The starting design is a nanobody that meets its target, a DUF4325 domain-containing protein from Flavobacteriales, mainly through two loops.

Target sequence: MEINLGDFKNSYSSVFTGRPQGKLARQKLNLDKIDNSSEVIYVIIPDGVSSINPSFFLGLFFDSYKKLKDKFNTKYKFKFLSNNPETINVLQENINDALRNAHNSVNVDFNNLFKL

Starting nanobody: QVQLVESGGGLVQPGGSLRLSCAASGFTFSYYSMNWYRQVPGQGLEWVTSISMFGSTSYADSVKGRFTVSRDNPKSTVSLQMNSLKPEDTGVYYCMASGMSVELGDHWGQGTQVTVSS

The two are predicted to dock like this:
Amino acid sequence: MEINLGDFKNSYSSVFTGRPQGKLARQKLNLDKIDNSSEVIYVIIPDGVSSINPSFFLGLFFDSYKKLKDKFNTKYKFKFLSNNPETINVLQENINDALRNAHNSVNVDFNNLFKL
Amino acid sequence: QVQLVESGGGLVQPGGSLRLSCAASGFTFSYYSMNWYRQVPGQGLEWVTSISMFGSTSYADSVKGRFTVSRDNPKSTVSLQMNSLKPEDTGVYYCMASGMSVELGDHWGQGTQVTVSS
Repeated sequence: MEINLGDFKNSYSSVFTGRPQGKLARQKLNLDKIDNSSEVIYVIIPDGVSSINPSFFLGLFFDSYKKLKDKFNTKYKFKFLSNNPETINVLQENINDALRNAHNSVNVDFNNLFKL
Repeated sequence: QVQLVESGGGLVQPGGSLRLSCAASGFTFSYYSMNWYRQVPGQGLEWVTSISMFGSTSYADSVKGRFTVSRDNPKSTVSLQMNSLKPEDTGVYYCMASGMSVELGDHWGQGTQVTVSS
């Protein structure tokens, strides 16, 4: 199954930004239901995208990461349609940084739960 | 070139310990989840353990409490400490790297033999 993030960016922008925009994309894609399936999901990053903001990524995928944890990268695979290797490297760094943020946020929430 | 090289296998008595290592080269190690699989004689390939890009671990029920996976991103290595070994742990142990994107791909090592026998 493929999902294309091109449907959720501003036509005047090469950047995905904003946690509200990410949350809206999550709702439109129905990722809560998709996260319960056994399918591998290919996330398409269209040509012309130069960066993905961590807040947009977390709006879209934080709840999926929280549920799936170490299985997130088994469930979701990213695919970059850019022909520019430097753009692909930047996008991979953006996703890695956002996943690190998701990982850190989940661990903080878990620790706070046990302190109550 | 992309390479995963397992080492540390060998012959050990029941109750003994081994430490497996997997050295990675030719790719950005921190973008991969790392996995250990084993091929046990008379059985297919069995998942043993995984460690995420950021250190979260999971284990097959058969090895929980006995095996510990760890990773060292600066050294591009993943390790498997195997304690309280049993004859049923005998097999060829494979390191596997799973990338976060299609462009990164998945990579397999050649395997290292672990034999638990008196």

Numbering runs sequentially along each chain and follows no antibody scheme. The binder's CDR3 lies along a target strand running from Lys77 to Phe80, pairing backbone to backbone with Phe78. CDR2 reaches the target's loop residue Asp70 and a helical patch of Leu99, Arg100 and His103, while CDR1 rests against Glu93 and Asn96.

All structures and binding changes here are computed predictions, not measurements. Each mutant is built on and compared with the best design so far, called the reference.

## S52G and S56G

In CDR2, Ser52 rests against the target's Asp70, and Ser56 grazes Asp70 and His103. Is binding lost with S52G and S56G together?

No, it is predicted to improve, and this mutant becomes the reference. Gly52 has no steady contact, Gly56 only brushes Asp70, and the binder's Val102 picks up the target's Lys77. Glycines may let the loop settle more comfortably, but neither substitution can be credited alone.

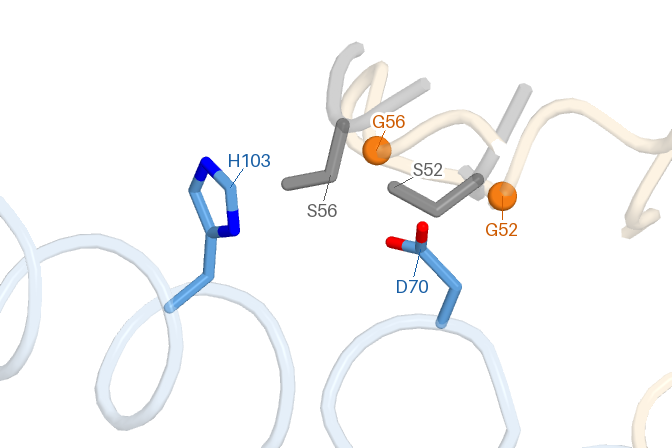
S52G and S56G near the target's Asp70 and His103, with old side chains in gray, new ones in orange and target residues in blue. The close-ups each come from a single predicted structure, whose polar contacts are dashed; only those that persist from model to model count as bonds in the text.

## S98E

Ser98, in CDR3, makes only glancing contact with the target's Lys77. Is the S98E mutant expected to gain or lose affinity?

It is predicted to lose a great deal, and no reliable bound arrangement emerges. Glutamate might seem a natural partner for lysine, but there may be too little room here for a longer, charged side chain.

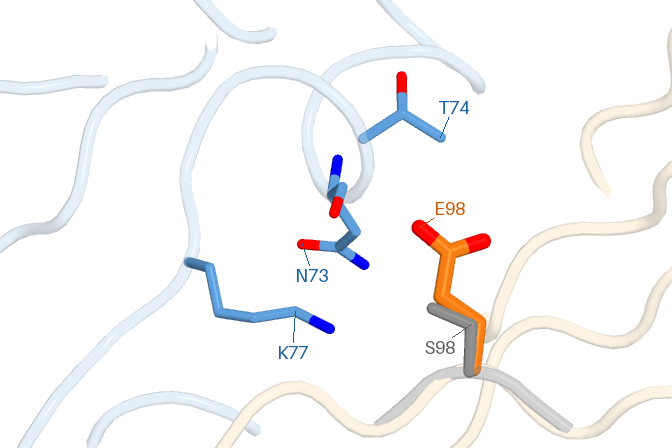
S98E laid onto the reference pose, with the target's Asn73, Thr74 and Lys77.

## G56N

The binder's Gly56 just brushes the target's Asp70. Is there any binding benefit from G56N?

Yes, a predicted benefit, and Asn56 is carried forward. It hydrogen-bonds to the target's Tyr65 and His103 and leans on Lys69. Elsewhere, the binder's Trp47 meets Lys71 and Met100 meets Ile95, while Val102 lets go of Lys77. An amide can both donate and accept hydrogen bonds, which probably suits this polar gap between loop and helix.

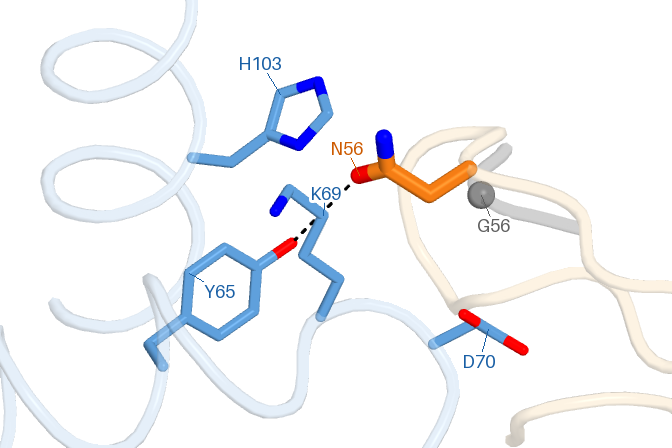
G56N among the target's Tyr65, Lys69, Asp70 and His103.

## S101W

Ser101 of CDR3 sits against the target's Phe78 and Phe80 and hydrogen-bonds to Gln92. Is S101W enhancing, neutral or detrimental?

Strongly detrimental, by prediction. Tryptophan keeps those neighbors and reaches Ile95 and Asn96, but the hydrogen bond disappears. The binder also gains contacts around the target's Asn73 while losing others, including Met53's with Leu99. The large ring probably forces the interface to readjust, so touching more residues need not mean fitting better.

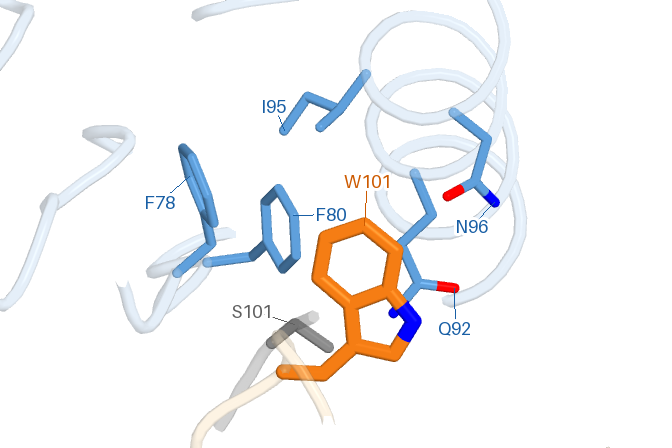
S101W with the target's Phe78, Phe80, Gln92, Ile95 and Asn96.

## M53G

Met53, in CDR2, lies against the target's Leu99. Is binding lost with M53G?

Yes, predicted binding declines. Gly53 makes no lasting contact, and the binder's Asn56 gives up its hydrogen bond to His103 while moving against Asp70. Removing methionine likely uncovers a hydrophobic spot and loosens the loop.

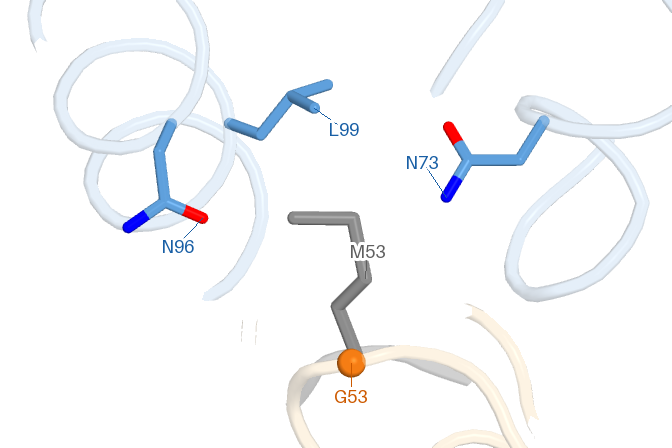
M53G beside the target's Asn73, Asn96 and Leu99.

## M100F

The binder's Met100 pairs its backbone with the target's Phe78, and its side chain lies among Gln92, Ile95 and Asn96. Is M100F predicted to gain or lose affinity?

It is expected to gain, and it becomes the reference. Phe100 keeps all of these contacts and extends to the target's Leu99. The binder's Glu103 also reaches Ile88, though Asn56 loses its bond to Tyr65. A rigid aromatic ring seems to fill the space along this helix better than methionine does.

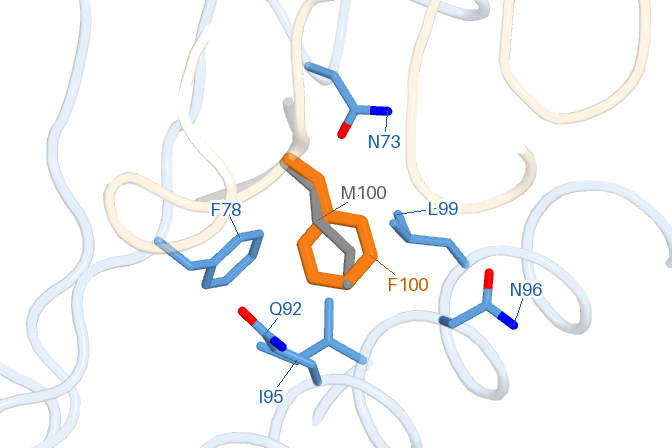
M100F with the target's Asn73, Phe78, Gln92, Ile95, Asn96 and Leu99.

## S98E alongside Phe100

In the current reference, the binder's Ser98 hydrogen-bonds to the target's Lys77. Does S98E bring any benefit in this setting?

None. It is a severe predicted liability, again without a dependable pose. With no structure to trust, the cause stays uncertain, but crowding or a poorly placed charge would explain both results.

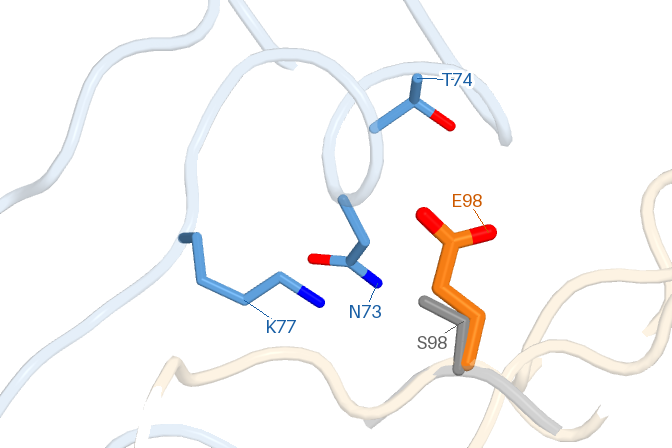
S98E overlaid on the reference pose near the target's Asn73, Thr74 and Lys77.

## D106G

Asp106 of CDR3 forms a salt bridge with the target's Lys77. Does D106G count as enhancing, neutral or detrimental?

It is computed to be highly detrimental. Gly106 holds no steady contact, and the nanobody shifts on the target. The charge pair probably helps fix CDR3 in place, although glycine's flexibility could add to the loss.

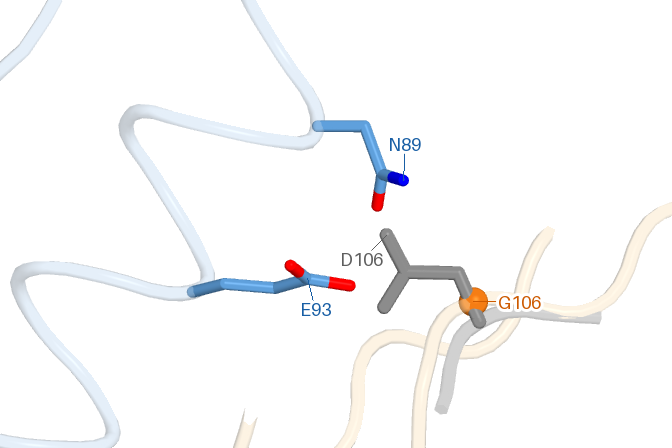
D106G, with the reference binder laid onto the mutant's pose and the target's Asn89 and Glu93 drawn.

## Y31R

Tyr31, in CDR1, rests on the target's Asn96. Does binding suffer with Y31R?

No, predicted binding is about the same, and the reference keeps Tyr31. Arg31 forms a salt bridge with the target's Glu93, and the binder's Ser50 meets Asp70. The new charge pair may only repay the lost aromatic packing, since water competes for charged groups.

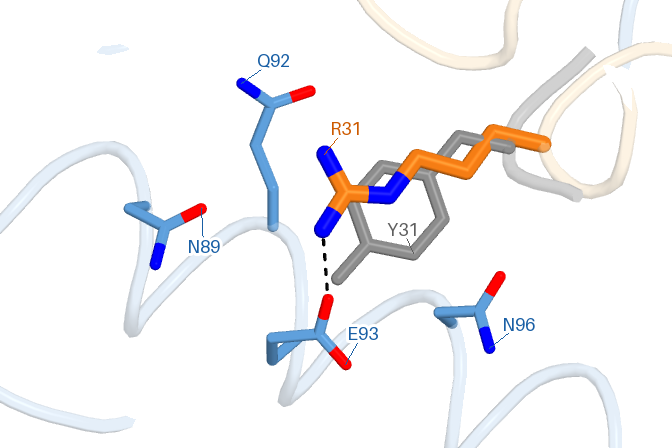
Y31R near the target's Asn89, Gln92, Glu93 and Asn96.

## S58N

Ser58 of CDR2 hydrogen-bonds to the target's Asp70. Is S58N expected to raise or lower the predicted affinity?

Probably neither; the predicted affinity holds, and Ser58 stays. Asn58 only skims Asp70 and Lys71, which suggests that the serine's hydrogen bond contributes little.

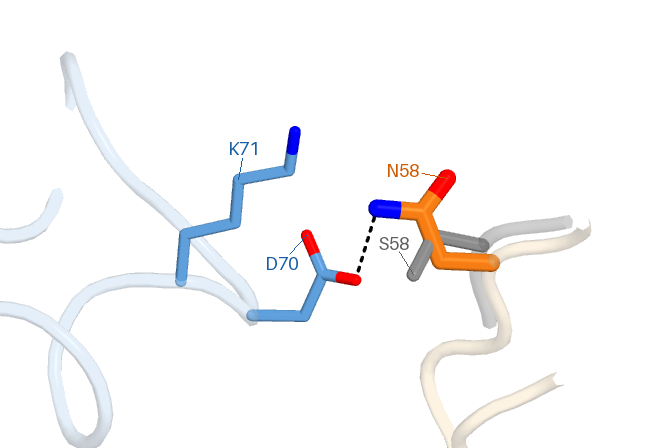
S58N beside the target's Asp70 and Lys71.

## T57Y and S101V

The binder's Thr57 grazes the target's Asp70, while Ser101 contacts Phe78 and Phe80 and hydrogen-bonds to Gln92. Is anything gained from T57Y with S101V?

No, the pair is a large predicted liability. Tyr57 still only grazes Asp70, and Val101 keeps its neighbors without the hydrogen bond. Despite some new contacts elsewhere, the binder's Glu103 loses its hold on Phe80 and Ile88. The blame cannot be divided, but tryptophan at 101 lost the same bond to Gln92, hinting that serine's small hydroxyl side chain matters.

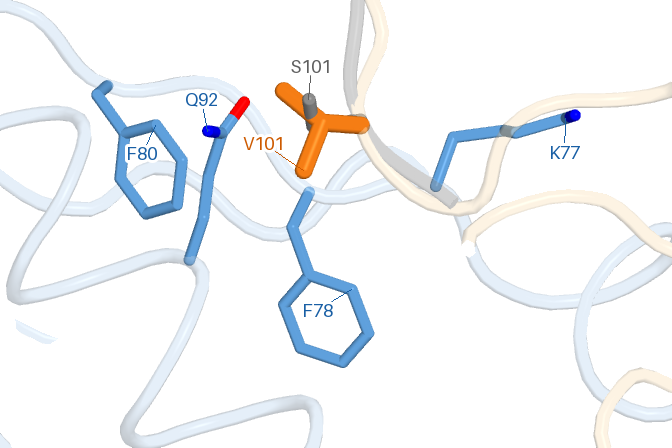
S101V with the target's Lys77, Phe78, Phe80 and Gln92.

## G52N and T57K

In CDR2, Gly52 and Thr57 each lightly touch the target's Asp70. Are G52N and T57K together enhancing, neutral or detrimental?

Detrimental, according to the prediction. Asn52 presses against Asp70, while Lys57 stays at its fringe and forms no salt bridge. Position 52 may be better off without a side chain, but these contacts do not settle the cause.

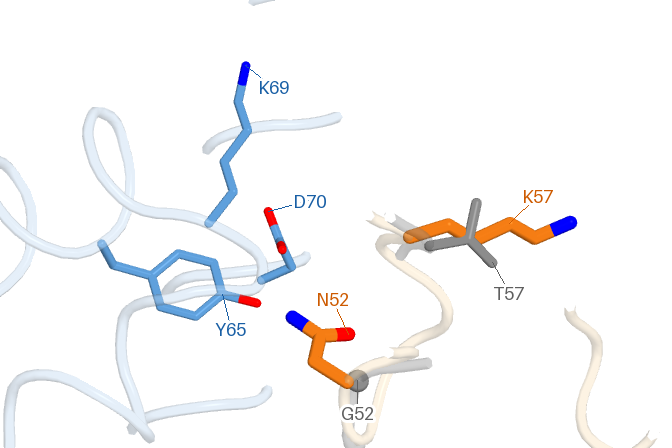
G52N and T57K near the target's Tyr65, Lys69 and Asp70.

## F54M

The binder's Phe54 covers the target's Leu99, Arg100 and His103. Is binding lost with F54M?

Yes, modelled binding weakens. Met54 touches the same residues, but the binder's Phe100 loses contact with Leu99. A flat ring probably covers this helical surface more snugly than a flexible chain.

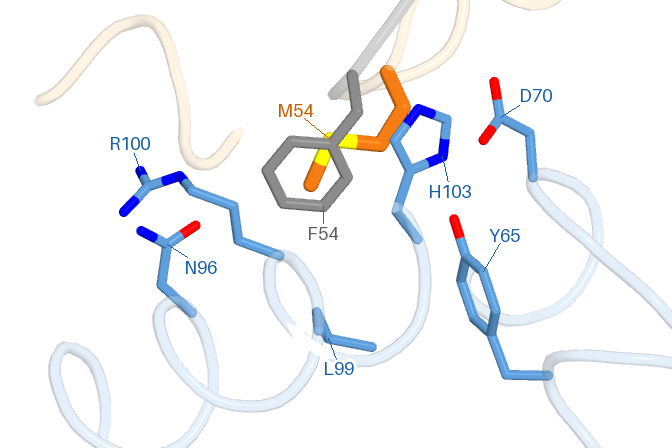
F54M with the target's Tyr65, Asp70, Asn96, Leu99, Arg100 and His103.

## S98A

The binder's Ser98 hydrogen-bonds to the target's Lys77. Would S98A be expected to gain or lose affinity?

It is predicted to gain, and it becomes the reference. The backbone of Ala98 hydrogen-bonds to the target's Asn73, and the binder's Ser50 settles against Asp70. Taken with the glutamate mutants, this suggests a tight spot where smallness matters more than a polar partner for Lys77.

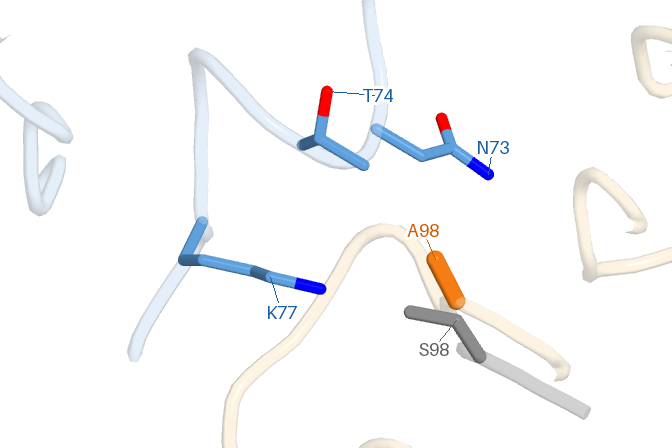
S98A beside the target's Asn73, Thr74 and Lys77.

## G52N and F54Y

In CDR2, Gly52 brushes the target's Asp70, and Phe54 lies across Leu99, Arg100 and His103. Is there any benefit from G52N with F54Y?

None; predicted binding falls sharply. Asn52 contacts Asp70 and hydrogen-bonds to Tyr65, while Tyr54 keeps the ring's contacts and bonds to the backbone of Asn96 and Arg100. Meanwhile, the binder's Ser33, Trp47 and Ser50 lose the target's Asn73, Lys71 and Asp70, respectively. The new bonds may come at the cost of the wider fit, though neither substitution is isolated.

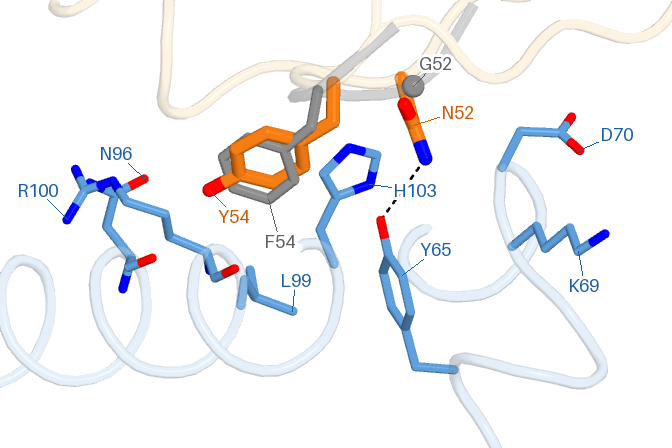
G52N and F54Y with the target's Tyr65, Lys69, Asp70, Asn96, Leu99, Arg100 and His103.

## S33T

Ser33, in CDR1, sits against the target's Asn73. Is the effect of S33T enhancing, neutral or detrimental?

The predicted effect is detrimental. Thr33 hydrogen-bonds to Asn73, but the binder's Ala98 loses its backbone bond to that residue. The branched side chain seems to displace a more useful interaction.

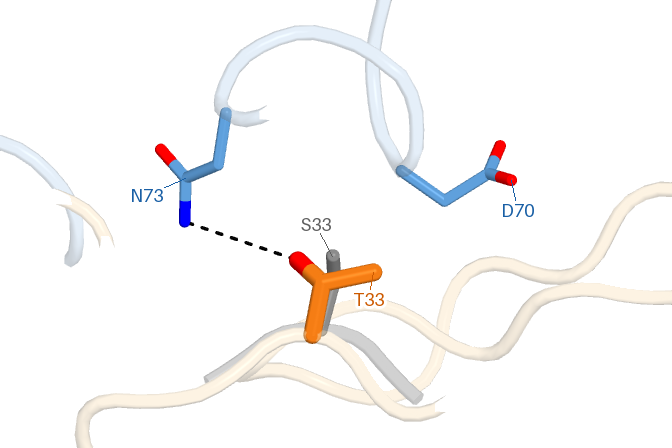
S33T near the target's Asp70 and Asn73.

## G52S and M53L

The binder's Gly52 skims the target's Asp70, and Met53 rests on Leu99. Is binding lost with G52S and M53L?

Yes, the computed loss is large. Ser52 contacts Asp70, but Leu53 only grazes Asn73, Asn96 and Leu99. The binder's Ser33, Trp47 and Ser50 again lose their contacts. Leucine may lack methionine's reach, and a side chain at 52 may nudge the loop outward; the two effects cannot be separated.

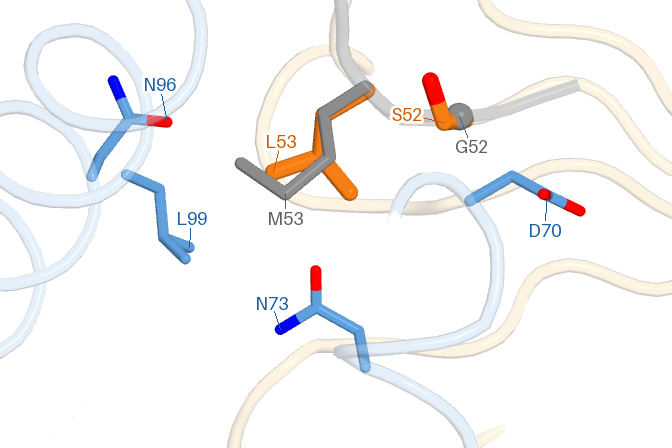
G52S and M53L with the target's Asp70, Asn73, Asn96 and Leu99.

## What this target wants

The best design overall is the S98A mutant, which differs from the start by S52G, S56N, S98A and M100F. It is predicted to bind far better than the starting nanobody, with a confidently modelled interface.

Final nanobody: QVQLVESGGGLVQPGGSLRLSCAASGFTFSYYSMNWYRQVPGQGLEWVTSIGMFGNTSYADSVKGRFTVSRDNPKSTVSLQMNSLKPEDTGVYYCMAAGFSVELGDHWGQGTQVTVSS

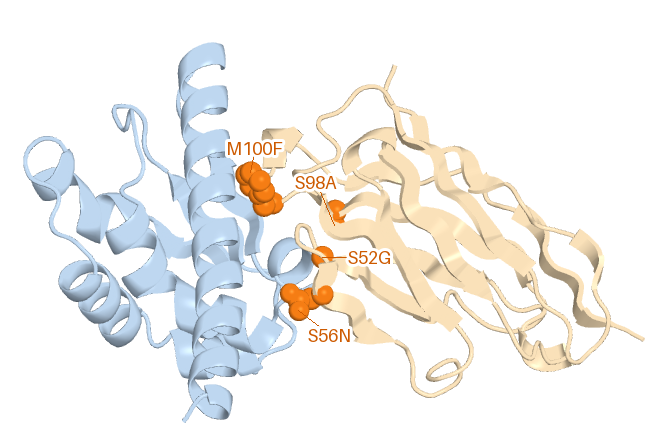
The final complex, with the target in pale blue, the binder in pale orange and the side chains that differ from the start as orange spheres.

The predictions favor a CDR3 whose backbone follows the target's strand from Lys77 to Phe80, with Asp106 supplying a negative charge for Lys77. Within that loop they favor tiny alanine at 98, phenylalanine at 100 against the helix, and serine at 101 to bond with the target's Gln92.

In CDR2, they favor hydrophobic cover for the target's Leu99 from Met53 and Phe54, and an amide at 56 to reach His103. Glycine looks best at 52, although that position only ever changed alongside another. Binder positions 31 and 58 tolerate the alternatives tried.

The predictions argue against glutamate at binder position 98, bulk at 101, branching at 33, and stripping the side chains from 53 or 106. A new hydrogen bond or salt bridge is not enough by itself: the favored substitutions suit the available space and leave most of the surrounding contacts in place.